The starting design is an antibody Fv modelled against a DUF732 domain-containing protein from an unclassified Mycobacterium.

Target sequence: MSLAFAPSAAADSAGFLHAVVPTYNNVTPQQLLTAGYNACNAIRGGMNSTDATLQVQKEIGVSVPAAGDIVSAAVVHLGC

Starting design: VH: QITLKESGPTLVKPTQTLTLTCTVSGFSLTDYAVHWIRQPPGKALEWLGVIYHTDFTLYNAAFMSRLTITKDNSKNQVVLTMNNMDPVDTATYYCARVGHGNRNFSYWGQGTLVTVSS VL: DIQMTQSPSSLSASVGDRVTITCKASQDVSHFLAWYQQKPGKAPKLLIYDADELHTGVPDRFSGSGYGTDFTFTISSLQPEDIATYFCQQYAGTPLTFGQGTKLEIK

The two are predicted to dock like this:
């Protein structure tokens, strides 16, 4: 059974929140998770990194650098 | 103590490729993004782009066709590569990091002046 | 791109004066606006972030205000060491953009 499908970086919502919650006080964990999964889905659907970052910014009202951190953490932790 | 330091050539001829290295200390590139920003003499600062802890990059569209940012986490180095340099690209080049809690650019390198001329 | 326009481009004032610099964004940037001080040959130094939050170690004679498109930076009582260029920067849109700067001199 090797890697019959090596888990596709199975979602680790706890790891994602650990990476971002301490940094973004004005945003709830639920908002962060929703934005992260939406970014992941968009990236899988072919959205480029710039547009994914702007989507997160628009969705939860954070700055551009903050949105980029969230997308980056989503890529690492949420299976995209 | 958090530090960033730019290094590389100070004189480049038109059409050549510029390669600058930002060496960081006091933090890990696996935890923090590093931005590149330049300042033409007597002019406003221009944001060039950023590389995040996962090698995810975001570029200023005005430079995207000739700009690449890469890094080596084990060497604590972030590398800016800019192709097809022109005299208008003469500027002081900075690397910078955002402060804790996203407090914007709290940490800057000293900058390195790159002159592009024949 | 979001254009950042500062006024005035230069300013001369006496020690003890109140100094005010304005910054106008071409689009709504919410509170995502920072102010920097830059002395010749040096890297910028962050003074104010999120429009009105004082960065660690910055004297309280420096302050900022505004939201949306119109922002103000104030030095309540000018000191000799405040001679520098000051500029704003938005971080609500990509690319991140900076004002052209206001050069502050002592008369």
């Amino acid at each position: 059974m090797s890697l019959a499908f090596a888990p596709s970086a199975a979602a680790d919502s706890a790891g994602f929140l650990h990476a971002v919650v301490p940094t973004y006080n004005n945003v709830t964990p639920q908002q962060l998770l929703t934005a992260g999964y939406n970014a992941c889905n968009a990236i899988r659907g072919g959205m480029n990194s710039t547009d994914a970052t702007l989507q997160v910014q628009k969705e939860i009202g954070v700055s551009v650098p903050a949105a980029g951190d969230i997308v980056s953490a989503a890529v690492v932790h949420l299976g995209c | 103590q958090i530090t960033l330091k730019e290094s590389g050539p100070t004189l480049v001829k038109p059409t050549q490729t510029l390669t600058l290295t930002c060496t960081v200390s006091g933090f890990s590139l696996t935890d923090y993004a590093v931005h590149w920003i330049r300042q033409p003499p007597g002019k406003a600062l221009e944001w060039l782009g950023v590389i995040y802890h996962t090698d995810f990059t975001l570029y200023n569209a005005a430079f995207m066709s000739r700009l690449t940012i890469t890094k080596d986490n084990s060497k604590n180095q972030v590398v800016l590569t800019m192709n097809n340099m022109d005299p208008v690209d003469t500027a002081t080049y900075y690397c910078a990091r955002v402060g804790h809690g996203n407090r914007n650019f709290s940490y800057w390198g000293q900058g390195t002046l790159v002159t592009v001329s024949s | 791109d979001i254009q950042m326009t500062q006024s005035p481009s230069s300013l001369s004032a006496s020690v003890g004066d109140r100094v005010t610099i304005t910054c106008k964004a071409s689009q709504d940037v919410s509170h995502f606006l920072a102010w920097y001080q830059q002395k010749p040959g040096k890297a910028p130094k962050l003074l104010i972030y999120d429009a009105d939050e004082l960065h660690t170690g910055v004297p309280d004679r420096f302050s900022g205000s505004g939201y949306g498109t119109d922002f103000t930076f104030t030095i309540s009582s000018l000191q000799p060491e405040d001679i520098a260029t000051y500029f704003c920067q938005q971080y609500a849109g990509t690319p991140l953009t900076f004002g052209q700067g206001t050069k502050l001199e002592i008369k």

All structures and effects described here are computational predictions, evaluated at the binding interface rather than measured. Binder residues are marked HC (heavy chain) or LC (light chain) and numbered sequentially along each chain; unmarked residues belong to the target.

The Fv sits on a largely helical surface. Its CDR-H2 loop covers Ser49, Thr50 and the stretch from Gly68 to Val76, while CDR-H3 reaches Tyr24, Pro65 and Ala66. The light chain meets Leu54, Gln57 and the segment from Gly61 to Pro65. Each mutant is built on and compared with the reference, the best design so far.

## Mutant 1

Q: HC Thr54 hydrogen-bonds to Ser72 and rests against Val76. What does HC Thr54→Asn do?

A: It is expected to reduce affinity and is dropped. The mutant cannot be placed reliably, so contacts offer no explanation, though threonine's compact, branched shape may suit this helix better.

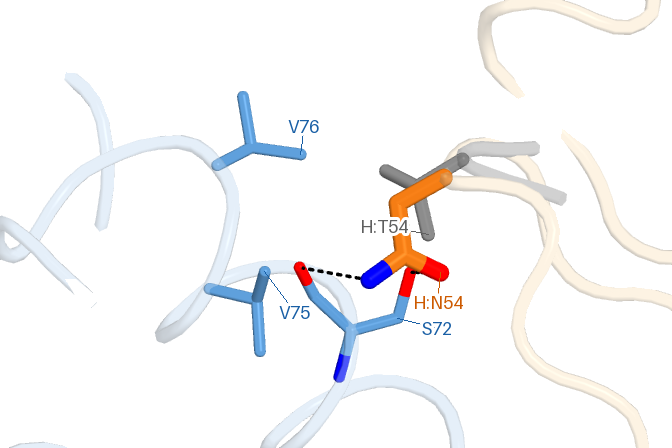
HC Thr54→Asn near Ser72, Val75 and Val76, with the old side chain gray, the new one orange and target residues blue. Here and below, any dashes link polar atoms that lie close in one sampled model; the text counts only contacts that most of the models share.

## Mutant 2

Q: HC Tyr52 lies against Gly68, Asp69 and Ser72. How does HC Tyr52→Thr fare?

A: It is predicted to be strongly deleterious, so tyrosine stays. The resulting pose is uncertain, but threonine is probably too short to cover the helix surface left open by Gly68.

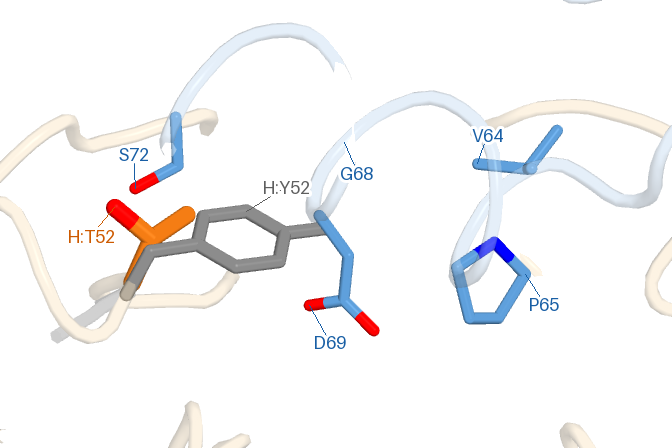
HC Tyr52→Thr overlaid on the reference pose, near Gly68, Asp69 and Ser72.

## Mutant 3

Q: HC Asn102 touches Tyr24, Pro65 and Ala66, and the LC Ala92 backbone hydrogen-bonds to Gln57. What follows from HC Asn102→Tyr with LC Ala92→Tyr?

A: The pair is predicted to be neutral, and neither is kept. HC Tyr102 adds contact with Thr23 and hydrogen bonds to Tyr24 and Asp69, while LC Tyr92 leans on Gln57. The cost of burying polar groups may offset these gains.

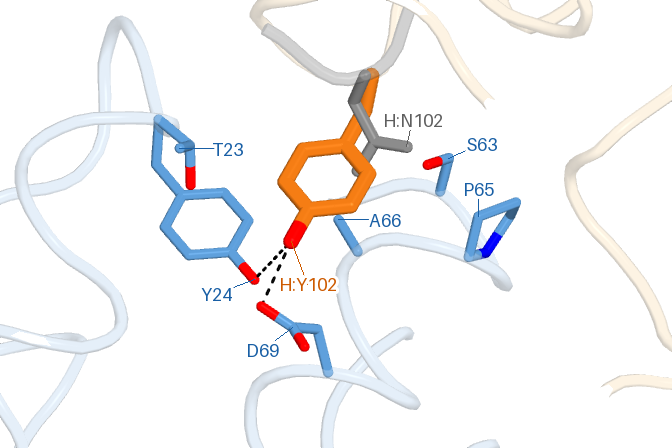
HC Asn102→Tyr among Thr23, Tyr24, Pro65, Ala66 and Asp69.

## Mutant 4

Q: LC Thr94 touches Leu54. What is the effect of LC Thr94→Trp?

A: It is expected to enhance affinity, and this mutant becomes the reference. Tryptophan hydrogen-bonds to Thr53 and covers Val64 and Pro65. Burying this nonpolar patch likely outweighs the contacts lost by HC Asn102 and LC Leu96.

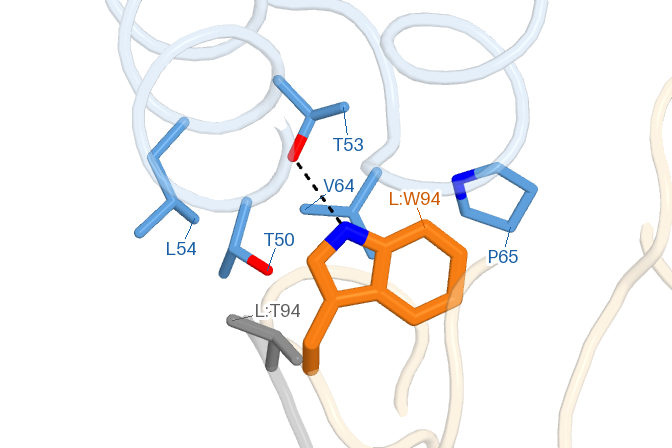
LC Thr94→Trp beside Thr53, Leu54, Val64 and Pro65.

## Mutant 5

Q: In this reference, HC His53 hydrogen-bonds to Asp69. What does HC His53→Ile do?

A: The substitution is expected to hurt, and the reference stands. Isoleucine meets Ser72 and Val76, but the bond to Asp69 disappears, as does the one between HC Thr54 and Ser72. Here the new packing apparently fails to repay those losses.

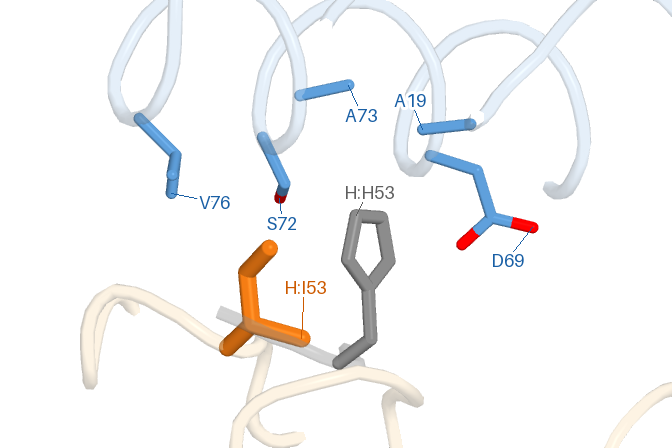
HC His53→Ile near Asp69, Ser72 and Val76.

## Mutant 6

Q: LC Ala92 bonds to Gln57 through its backbone. How does LC Ala92→Gln fare?

A: It is predicted to be deleterious, so alanine remains. The backbone bond persists and nothing new forms, leaving the result unexplained by contacts.

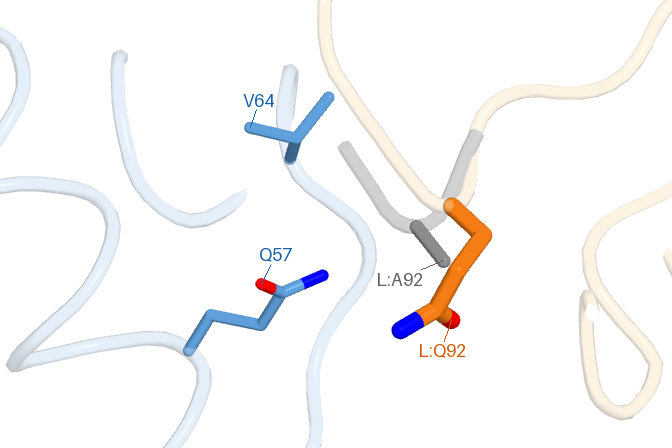
LC Ala92→Gln with Gln57 and Val64.

## Mutant 7

Q: What about LC Ala92→Phe, at the same backbone contact with Gln57?

A: Affinity is expected to stay about the same, and the reference is unchanged. The backbone bond holds and the ring settles against Gln57, a polar partner that may offer little hydrophobic reward.

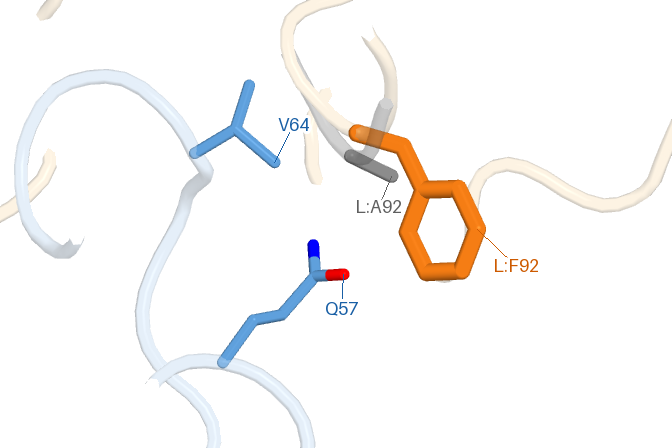
LC Ala92→Phe with Gln57 and Val64.

## Mutant 8

Q: LC Phe32 rests on the target loop at Gly61, Val62 and Ser63. What follows from LC Phe32→Asn?

A: It is expected to reduce affinity and is set aside. Asparagine only grazes Gln57 and Ser63. HC Asn102 gains hydrogen bonds to Tyr24, Ser63 and Ala66, but these seemingly cannot replace a broad ring against the loop.

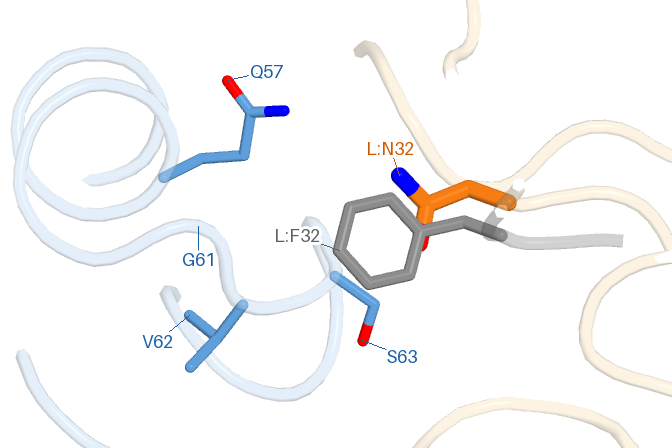
LC Phe32→Asn near Gln57, Gly61, Val62 and Ser63.

## Mutant 9

Q: HC Tyr52 touches Gly68, Asp69 and Ser72 and now hydrogen-bonds to the Pro65 backbone; HC Asn104 has no lasting target contact. What do HC Tyr52→Ile and HC Asn104→Asp do together?

A: They are expected to hurt badly, and both are discarded. No dependable pose emerges. Losing the tyrosine is the likelier cause, given mutant 2, but the added charge may contribute.

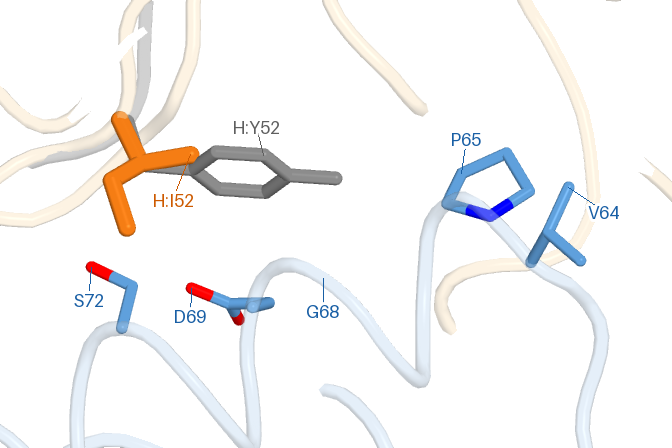
HC Tyr52→Ile overlaid on the reference pose, near Pro65, Gly68, Asp69 and Ser72.

## Mutant 10

Q: HC Phe56 sits against Ser49, Val71 and Ser72. What is the effect of HC Phe56→Asp?

A: It is expected to reduce affinity sharply, so phenylalanine stays. The binding geometry is unresolved, but a short, charged side chain plausibly leaves the ring's space unfilled.

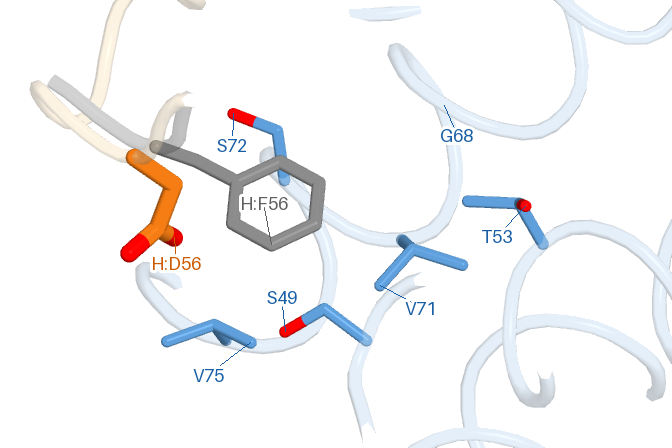
HC Phe56→Asp overlaid on the reference pose, near Ser49, Val71, Ser72 and Val75.

## Mutant 11

Q: How does uncharged HC Phe56→Asn fare at the same patch of Ser49, Val71 and Ser72?

A: It is predicted to be strongly deleterious and is also dropped. Again no trustworthy pose is found. Since asparagine carries no charge, lost reach and packing seem the better explanation for both results.

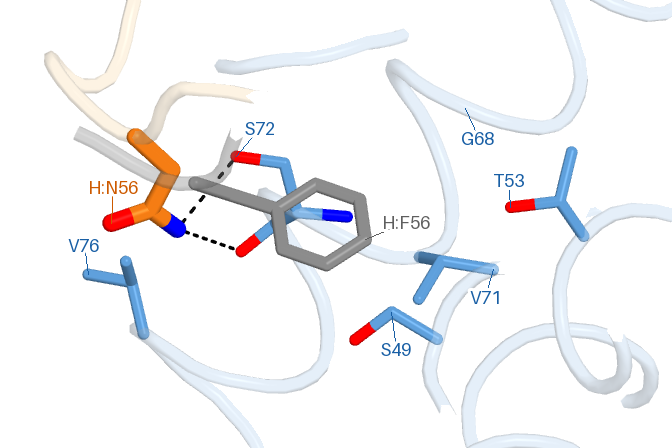
HC Phe56→Asn near Ser49, Val71 and Ser72.

## Mutant 12

Q: HC His53 hydrogen-bonds to Asp69, and HC Leu58 now touches Ser49. What happens with HC His53→Ile plus HC Leu58→Asp?

A: The pair is expected to enhance affinity greatly, and both enter the reference. The pose shifts: HC Asp58 hydrogen-bonds to Thr50, HC Ile53 meets Ser72 and Val76, and HC Thr54 and HC Phe56 reach Val75.

Only HC Asp58 separates this design from mutant 5, so it makes the difference when isoleucine is present. Its bond may anchor a pose that suits nonpolar packing, though aspartate alone is untested.

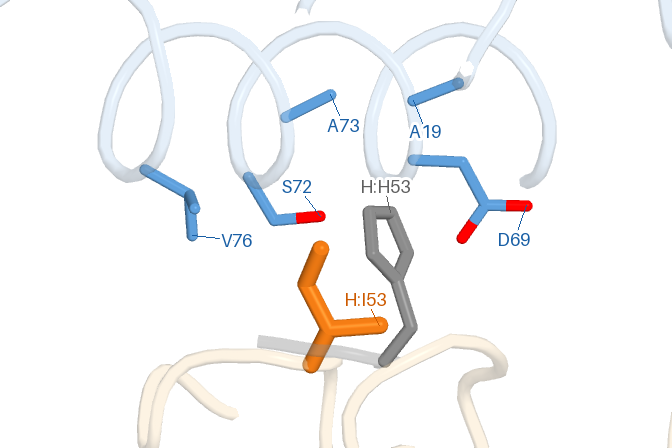
HC His53→Ile beside Asp69, Ser72, Ala73 and Val76.

## Mutant 13

Q: LC Ala92 still bonds to Gln57 through its backbone. What does LC Ala92→Gln do in this reference?

A: This time it is predicted to be beneficial and is carried forward. Glutamine shows only the same backbone bond, so contacts do not explain the reversal from mutant 6. The shifted pose may accommodate it better.

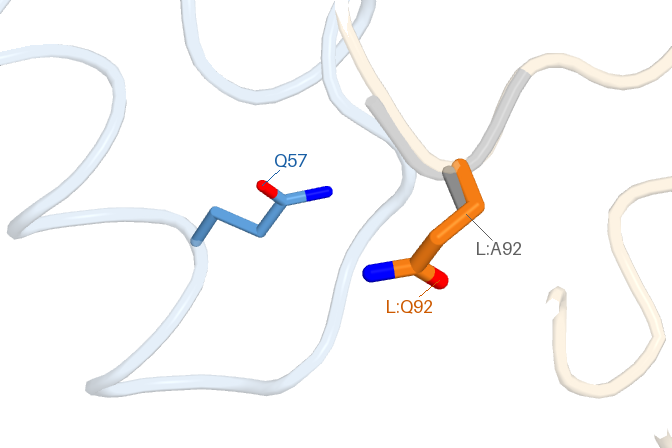
LC Ala92→Gln beside Gln57.

## Mutant 14

Q: HC Phe56 now lies against Ser49 and Val75, while LC Gly93 brushes Val64. What follows from HC Phe56→Glu with LC Gly93→Asp?

A: Together they are predicted to be neutral, and neither is adopted. HC Glu56 loses Val75 but touches and hydrogen-bonds to Ser49. LC Asp93 skims Gln57 and Val64, and LC Gln92 gains a backbone bond with Val64. Glutamate's length may let it partly replace the ring, but the substitutions' effects cannot be separated.

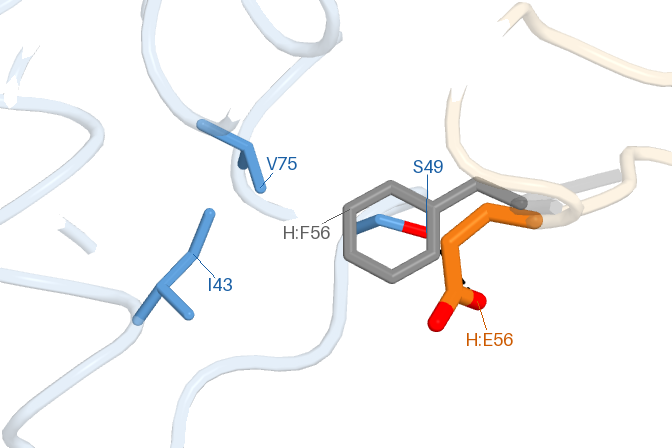
HC Phe56→Glu near Ile43, Ser49 and Val75.

## Mutant 15

Q: LC Phe32 covers Val62 and Ser63. How does LC Phe32→Ser fare?

A: A large reduction in affinity is expected, so the ring stays. Serine makes no stable contact with the target, probably because it is too small to reach the loop.

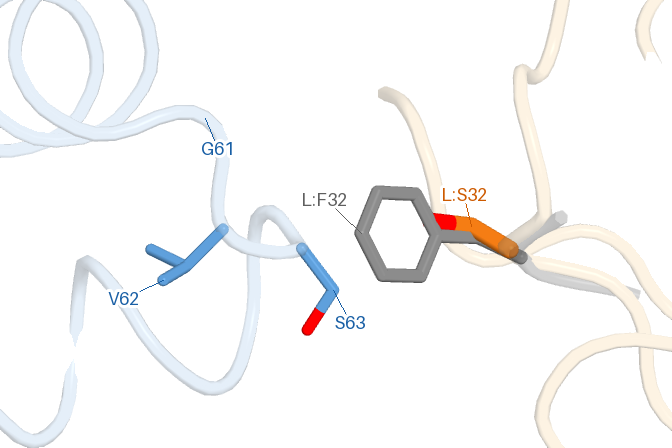
LC Phe32→Ser with Gly61, Val62 and Ser63.

## Mutant 16

Q: HC Thr54 now nestles against Ser72 and Val75. What does HC Thr54→Arg do?

A: It is expected to hurt and is not retained. Arginine keeps Val75 but loses Ser72, suggesting again that a compact, branched residue fits better.

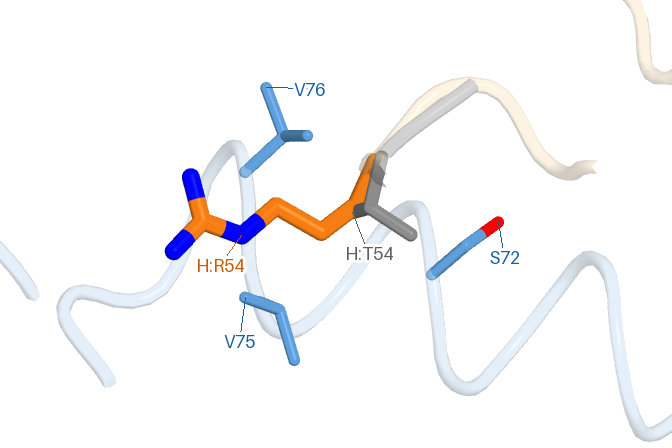
HC Thr54→Arg near Ser72, Val75 and Val76.

## Mutant 17

Q: HC Ile53 contacts Ser72 and Val76. What is the effect of HC Ile53→Ser?

A: It is predicted to be strongly deleterious, and isoleucine remains. Serine loses Val76 and scarcely reaches Ser72, which suggests that this pose depends on nonpolar bulk here.

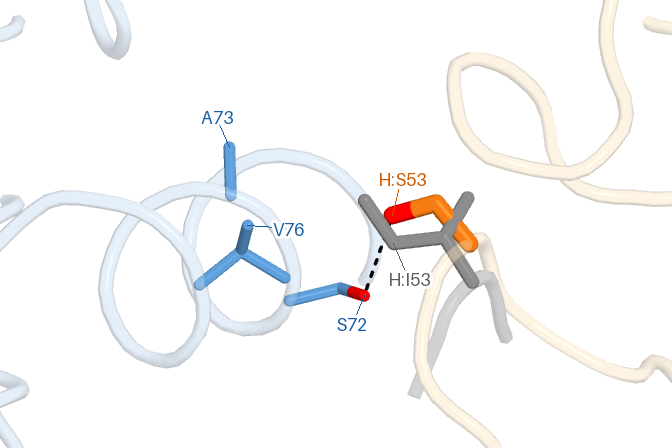
HC Ile53→Ser near Ser72, Ala73 and Val76.

## What the target wants

The best design overall is mutant 13, which carries HC His53→Ile, HC Leu58→Asp, LC Ala92→Gln and LC Thr94→Trp. It is predicted to bind far better than the starting design, with a confidently modelled interface.

Final design: VH: QITLKESGPTLVKPTQTLTLTCTVSGFSLTDYAVHWIRQPPGKALEWLGVIYITDFTDYNAAFMSRLTITKDNSKNQVVLTMNNMDPVDTATYYCARVGHGNRNFSYWGQGTLVTVSS VL: DIQMTQSPSSLSASVGDRVTITCKASQDVSHFLAWYQQKPGKAPKLLIYDADELHTGVPDRFSGSGYGTDFTFTISSLQPEDIATYFCQQYQGWPLTFGQGTKLEIK

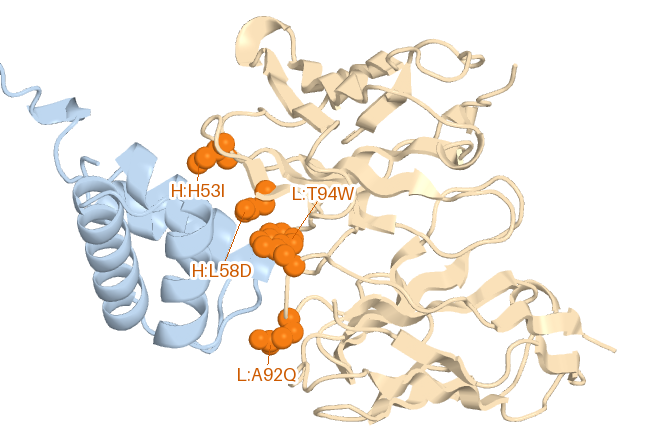
The final complex, with the target pale blue, the binder pale orange and side chains that differ from the start as orange spheres.

Along the helix from Gly68 to Val76, the predictions favor an aromatic HC Tyr52, a compact HC Thr54 and a nonpolar HC Ile53, the last paired with HC Asp58 as a hydrogen-bond partner for Thr50. HC Phe56 supplies the reach to span Ser49 and Val75, although glutamate is tolerated there in one combination.

On the light chain, they favor large rings: LC Phe32 against Val62 and Ser63, and LC Trp94 over Val64 and Pro65. LC Tyr91, never varied, bonds to the Val64 backbone. LC Gln92 is favored only after the heavy-chain pair is in place.

The predictions argue against short polar replacements for HC Tyr52, HC Ile53, HC Phe56 or LC Phe32, and against asparagine or arginine in place of HC Thr54. Extra contacts alone do not ensure higher predicted affinity, and a substitution disfavored in one pose can be worth retesting in another.